Substitutions in a helical minibinder against a DUF1877 family protein

The surface this binder covers, on a DUF1877 family protein from Gammaproteobacteria, has two neighbouring parts. One is a short loop bearing a glycine and a phenylalanine, with helix on either side. The other is a leucine-bearing helix edged with acidic side chains. The 91-residue binder lays its two helices across both.

The target sequence is MHQIVFVVASDIVESMQIDENPTDSFPCMSTREFHRDARAQLYSLVTGEFLDEAIQMELLDRVFTDDGPYIYRMADPLKVALARLEEDQVEDLSKLWMQCDEIERLNLDESDLHDFMYQLIHYCQVAVNDDLCVCIYSDD

The starting binder is QSPSEEAREPLRILEEAQKIMKEIFRAVLRRYLSEGASSSSGRKRSRRARRRRRARRRRRSEDMKMIFRLMRAQKAYYEAKQIIEALLRQQ

Predicted complex (target, then binder):
């Protein structure tokens, strides 16, 4: 499962076409292993919300066809919370997240979690600074 | 009372329990993150300082265990709620 996290203006998301790939036009990161359920477990730890609420922090925003692609939009409070994380918090959160069921099954090490978290934090910081959205493109 | 009305009482109880679990989860998580992994960087080799560091590590370990117990409990609660809601739809 390949997903693209990218930074974009809200009105541009609304006008995106099915043939547009976010990697061509926007600041982005890609991930294959940190799927939606794994990310939601991180969001639960960052926000203090349980998983049923945390999974809704990536809200479906665009549906191009019944079979995709899809664009999800990160909730603004989560974007801000991620952007504000400090290095010692990332260390503590990664140790908690590493023990979550979805991450434990992936057999990733702590440096993989750190790399993903710092990339995600970076794009959230860019989005906060420029008043942009963080979105997730999924072509399943 | 209809069968579907009788099934709604367990949902109310489960929702109340979830609310309490969430309050505890937030409190323990806040405590764990506010204490952090780093403590004073100064060298303190006294018996009292060593005792405090050991007690802190124990509390953090217990808090970490509680966080995961609450996350697993909430997952089980959510699955039970989905089953009950599906049964209610069957009437």

All structures and binding changes described here come from computer prediction, not from laboratory measurement. Each variant is built on the current lead and compared with it, beginning with the starting binder.

The first variant combines S39R, in the binder's loop, with E85Y, in its second helix. Neither original residue has a steady hold on the target. Predicted affinity increases, and this becomes the current lead. Arg39 forms a salt bridge with the target's Asp92, although it also comes near the like charge of Lys95, while Tyr85 makes no lasting contact. A positive charge plausibly suits this acidic edge, but the two contributions cannot be separated.

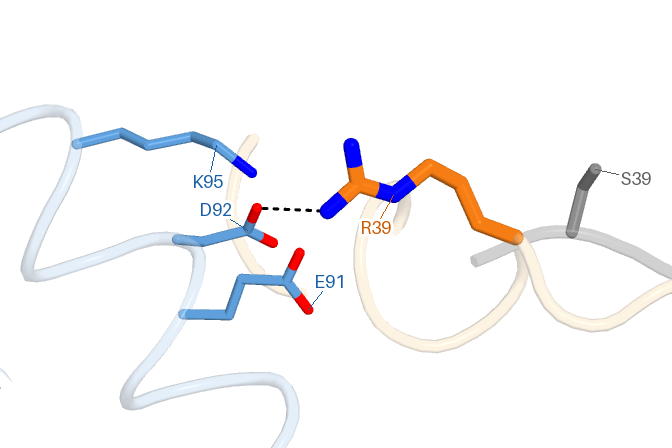
S39R beside target Glu91, Asp92 and Lys95, with the old side chain gray, the new one orange and the target's residues blue. Only one of the repeated predictions is pictured each time, with dashes for its possible hydrogen bonds; the discussion ignores those that don't recur across predictions.

Next come R60H and L70Y in the second helix, where Arg60 pairs with the target's Asp92 and Leu70 only grazes its Phe50. I'd call the pair a heavy loser for predicted binding. The model cannot place this variant reliably, so there are no new contacts to read. Histidine is shorter than arginine and mostly neutral, and tyrosine may crowd the interface, but either explanation is conjecture.

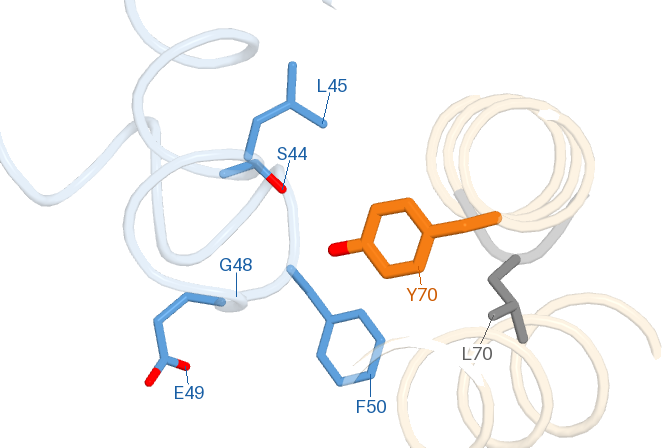
L70Y with target Leu45, Phe50 and nearby residues.

F25I, Y32M and R39Y follow together. In the first helix, Phe25 rests on the target's Gly48 and Phe50, and Tyr32 on its Asp92 and Leu96; Arg39 has its salt bridge to Asp92. Relative to the current lead, these make a far poorer predicted binder, with no trustworthy docked arrangement. I suspect the loss of the two broad aromatic faces, though all three substitutions remain candidates.

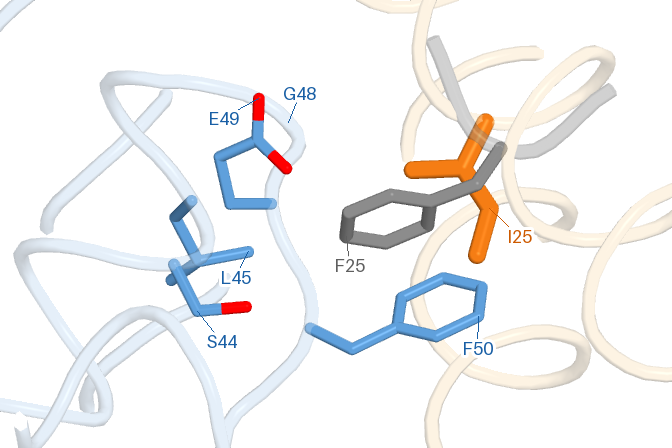
F25I with target Gly48, Phe50 and their neighbours.

Another variant carries R26Q, F68H and Y78H. Arg26 hydrogen bonds to the backbone of the target's Gly48 and pairs with Glu49. Phe68 lies against target Leu96, Gln99 and Cys100, and Tyr78 against Asp52. This binder should, by prediction, bind more avidly, and it becomes the current lead. Gln26 keeps the backbone bond without the salt bridge, and His78 still meets Asp52. His68 preserves the ring's packing and adds a hydrogen bond to the Leu96 backbone, while the binder's Met64 and Met71 pick up target Lys95 and Cys100, respectively. A ring that both packs and bonds is an attractive explanation, but F68H is never tested alone.

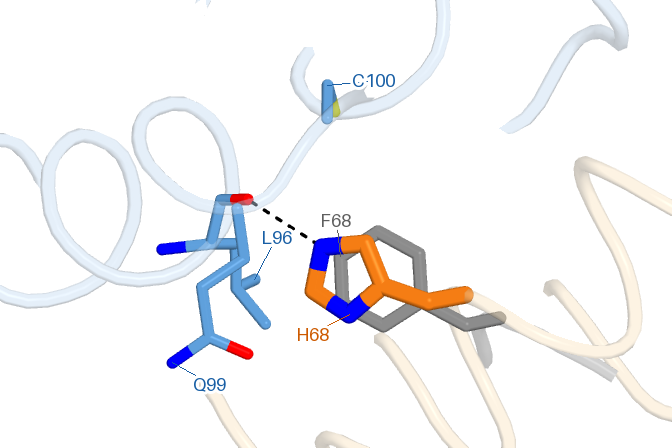
F68H with target Leu96, Gln99 and Cys100.

L33F enlarges a first-helix residue that sits on the target's Leu93. Computed affinity is maintained, and the lead stands. Phe33 spreads onto target Asp92 and Leu96 as well, but the binder's Leu29 loses its contact with target Leu45. The extra bulk seems to trade one piece of packing for another.

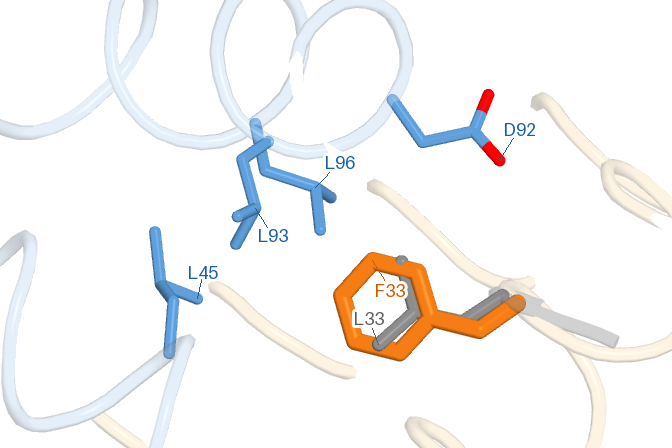
L33F among target Leu45, Asp92, Leu93 and Leu96.

Q18E puts a charge on a first-helix residue that, in the current lead, just brushes the target's Phe50. I'd call it neutral for predicted binding, and it is not kept. Glu18 is equally peripheral, which probably explains why an added acid costs so little against an acidic target.

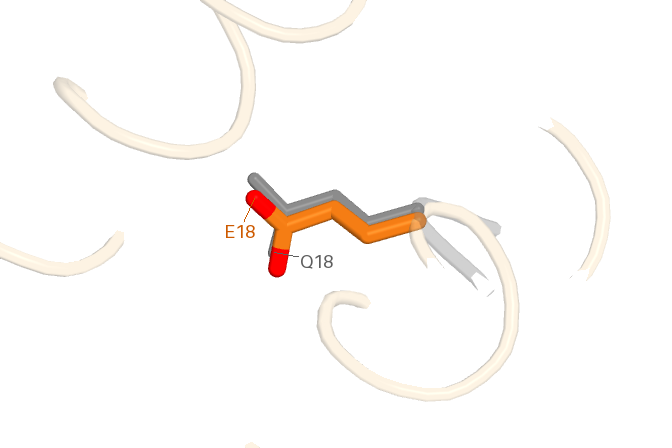
Q18E, with no target residue near enough to be drawn.

F25A and L29V shrink neighbouring residues on the first helix: Phe25, over the target's Gly48 and Phe50, and Leu29, against its Leu45. Together they make a much poorer binder in the prediction, one that finds no dependable position on the target. Glycine leaves an exposed patch that a flat ring can cover, and shorter side chains would likely leave this region unfilled. Both variants that replace Phe25 fare badly, although each has other substitutions too.

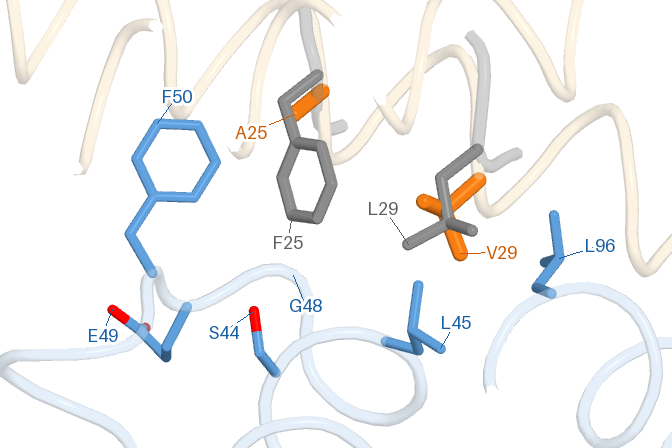
F25A and L29V with target Leu45, Gly48, Phe50 and Leu96.

R60N, I67Q and L70I all fall in the second helix. Arg60 pairs with the target's Asp92, Ile67 leans on Leu96, and Leu70 skims Phe50. This binder is expected to bind far less avidly than the current lead, and its placement is too uncertain to interpret. Polar glutamine may be a poor partner for Leu96. Leu70 is also replaced in the earlier R60H variant, so it could matter more than its light contact suggests.

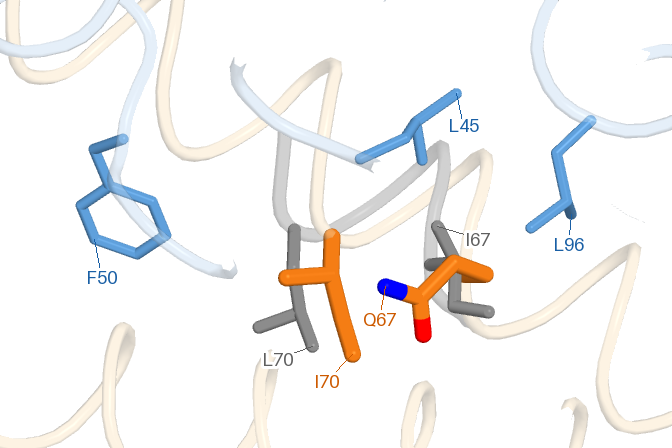
I67Q and L70I with target Leu45, Phe50 and Leu96.

R60S now changes the arginine that pairs with target Asp92 on its own. The variant's predicted affinity holds level, so the lead is unchanged. Ser60 has no persistent target contact, while the binder's Tyr32 gains a hydrogen bond to the Asp92 backbone. The salt bridge therefore looks dispensable. That shifts suspicion for the earlier losses toward positions 67 and 70, though histidine or asparagine at 60 could bring problems of its own.

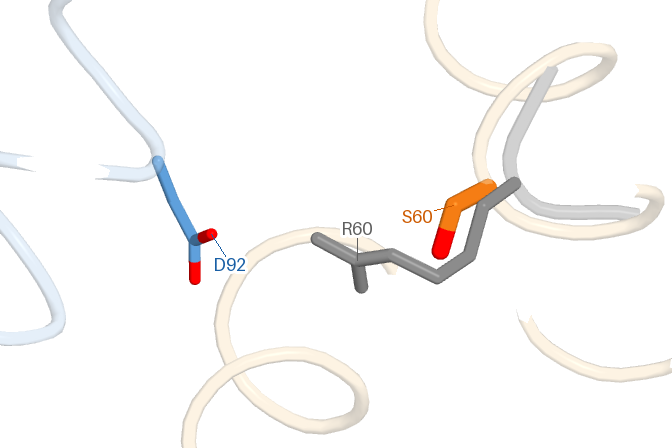
R60S beside target Asp92.

I24H, D63Y and M64A are combined next. Ile24 and Asp63 have no regular target partners, whereas Met64 lies along the target's Lys95, Leu96 and Gln99. I'd call the set neutral for modelled binding, and it is not carried forward. His24 and Tyr63 stay out of the interface, Ala64 scarcely reaches Leu96, and the binder's Arg39 loses its salt bridge. Met64 apparently contributes less than its contacts suggest, unless the other substitutions compensate.

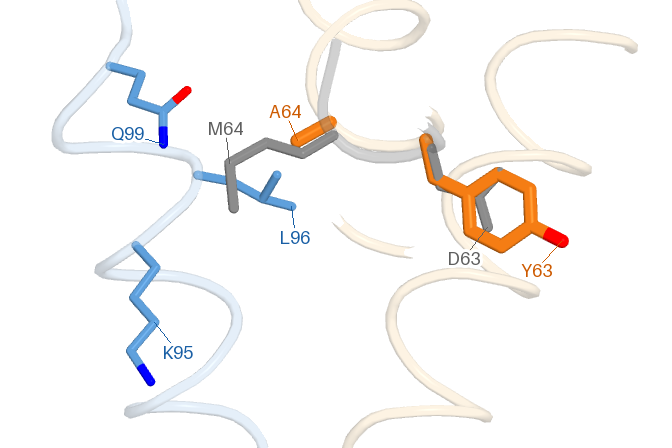
M64A and D63Y with target Lys95, Leu96 and Gln99.

A37H alters a loop residue in only glancing contact with the target's Asp88 and Asp92. Relative to the current lead, it gives an equivalent predicted binder and is set aside. His37 meets Asp88 and hydrogen bonds to it, but binder Arg39 again lets go of Asp92. One exposed polar interaction may simply be replacing another.

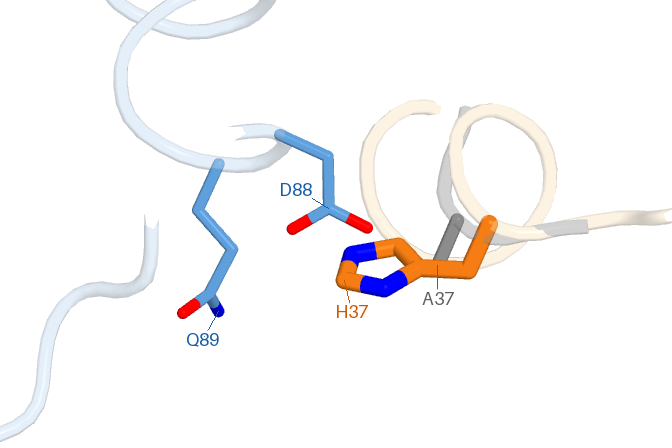
A37H with target Asp88 and Gln89.

K22M and L33H both lie in the first helix. Lys22 forms salt bridges with the target's Glu49 and Glu53 while resting on Phe50, and Leu33 contacts Leu93. The resulting binder is predicted to bind much less avidly, with no convincing model of the complex. Methionine could keep the nonpolar contact but cannot pair with the glutamates. Position 33 accepts phenylalanine, so any trouble with histidine more likely comes from polarity than from size. Either substitution could be responsible.

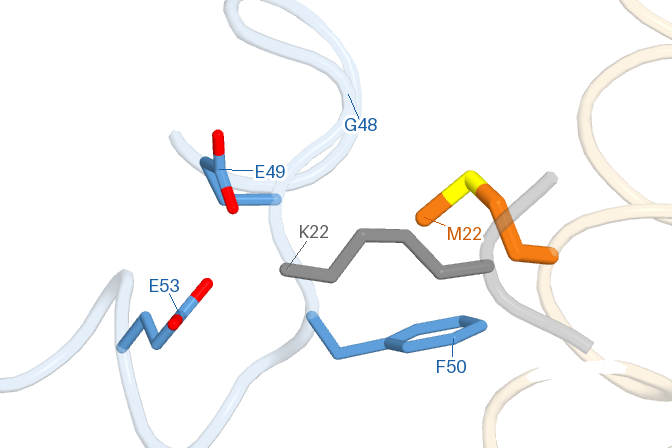
K22M with target Glu49, Phe50 and Glu53, the variant being laid onto the earlier design's pose.

A37L returns to the loop alanine at the fringe of target Asp88 and Asp92. Computed affinity is essentially unchanged, and the lead stays. Leu37 settles against target Asp88 and Gln89, polar residues that offer a leucine little. With histidine also making no real difference, this position seems to have little influence.

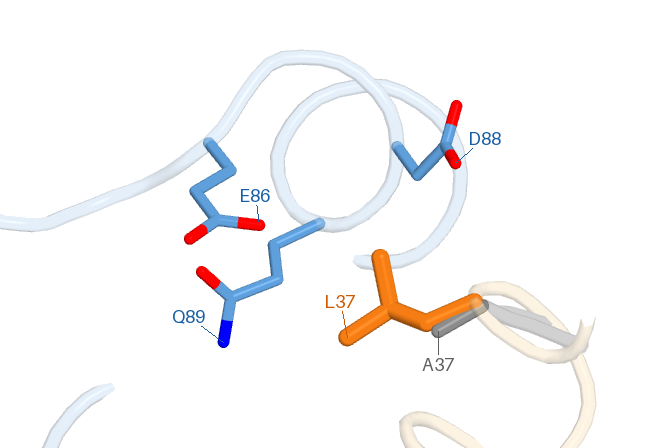
A37L with target Glu86, Asp88 and Gln89.

Q74D shortens a second-helix residue that lies against the target's Phe50 and hydrogen bonds to Asp52. I'd call it a winner for predicted binding, and it becomes the current lead. Asp74 keeps the Phe50 contact and bonds instead to the backbone of target Leu51. Elsewhere, binder Phe25 gains target Ser44, Met71 gains Gln41, and Lys75 gains Leu51, while Arg39 loses its salt bridge and His78 its packing on Asp52. An acid might seem unpromising here, but a short carboxylate is well suited to accepting a bond from a backbone amide, and it may seat both helices more snugly.

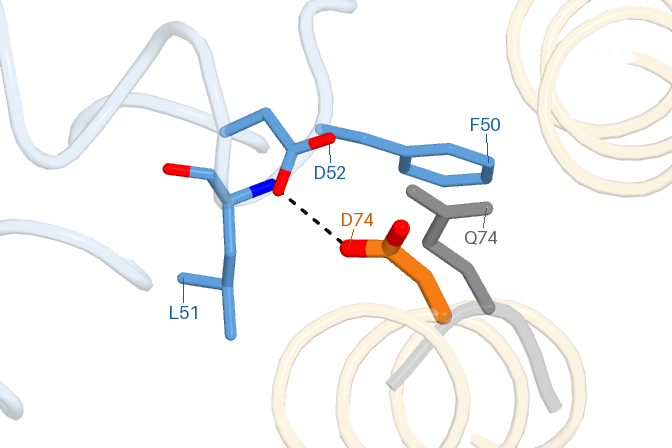
Q74D with target Phe50, Leu51 and Asp52.

K75S trims the adjacent lysine, which now lies on the target's Leu51 and pairs with Glu102. It makes an equivalent binder in the model and is not adopted. Ser75 hardly reaches Leu51, and binder Lys22 adds packing against target Glu49. As with Arg60, a salt bridge can go at little apparent cost, perhaps because water competes for exposed charges.

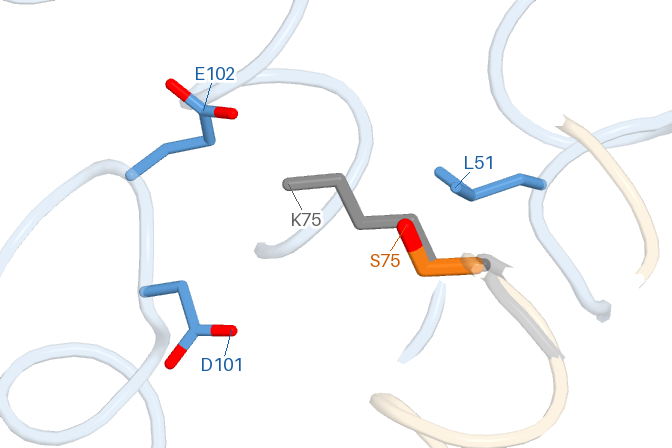
K75S with target Leu51, Asp101 and Glu102.

M21L changes a first-helix residue that rests on the target's Phe50. This binder is expected to bind about as avidly as the current lead, which is retained. Leu21 makes the same contact, suggesting that either medium-sized nonpolar side chain serves.

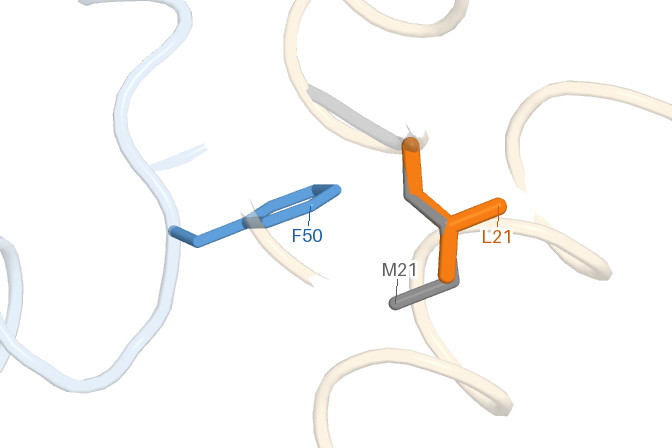
M21L against target Phe50.

L33F and M64A are then tried together, replacing the leucine on target Leu93 and the methionine on Lys95 and Leu96. Predicted affinity is maintained, and neither is kept. Phe33 again spans target Asp92, Leu93 and Leu96, while Ala64 retains only a light touch on Leu96. This agrees with their earlier appearances: both positions allow some change in size.

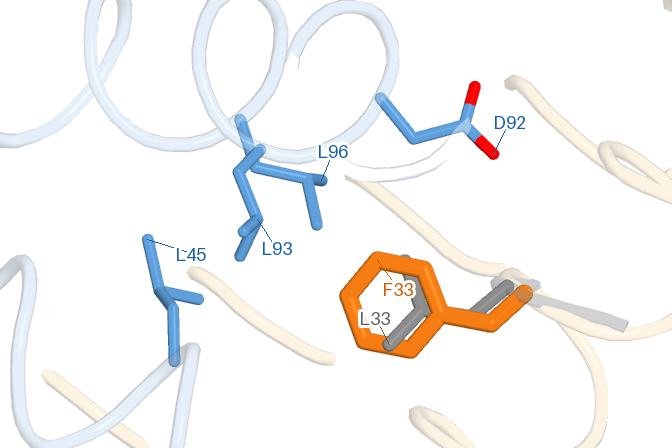
L33F with target Leu45, Asp92, Leu93 and Leu96.

The best design overall is the lead established by Q74D, which also carries S39R, E85Y, R26Q, F68H and Y78H. It is predicted to bind far better than the starting binder, and its interface is modelled with confidence.

Its sequence is QSPSEEAREPLRILEEAQKIMKEIFQAVLRRYLSEGASRSSGRKRSRRARRRRRARRRRRSEDMKMIHRLMRADKAYHEAKQIIYALLRQQ

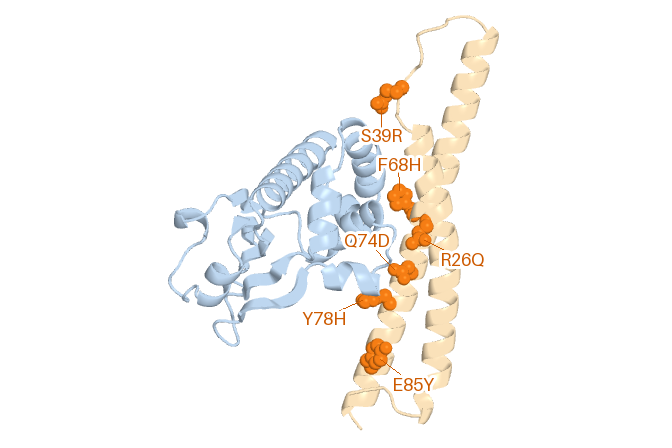
The whole final complex, with the target pale blue, the binder pale orange and the side chains that differ from the start as orange spheres.

The predictions favor a binder that covers the target's exposed nonpolar surface and bonds to the backbone beside it. Around target Leu45, Gly48 and Phe50, that means an aromatic ring at binder position 25, leucine at 29, and methionine or leucine at 21, with Lys22 reaching Glu49 and Glu53. Over target Leu93 and Leu96, it means Tyr32, leucine or phenylalanine at 33, and nonpolar Ile67, with Met71 spanning Leu45 and Cys100. Binder Gln26, His68 and Asp74 supply hydrogen bonds to the backbones of target Gly48, Leu96 and Leu51, respectively. Of these, only the aspartate's predicted benefit is shown in isolation.

The models are more forgiving at binder positions 18, 37 and 64, and the salt bridges from 39, 60 and 75 each appear expendable. They argue against shrinking the side chains at 25 and 29, putting polar ones at 33 or 67, removing the charge at 22, or replacing Tyr32 or Leu70. Each of those cautions rests on variants with several substitutions, so the blame on any one position remains an inference.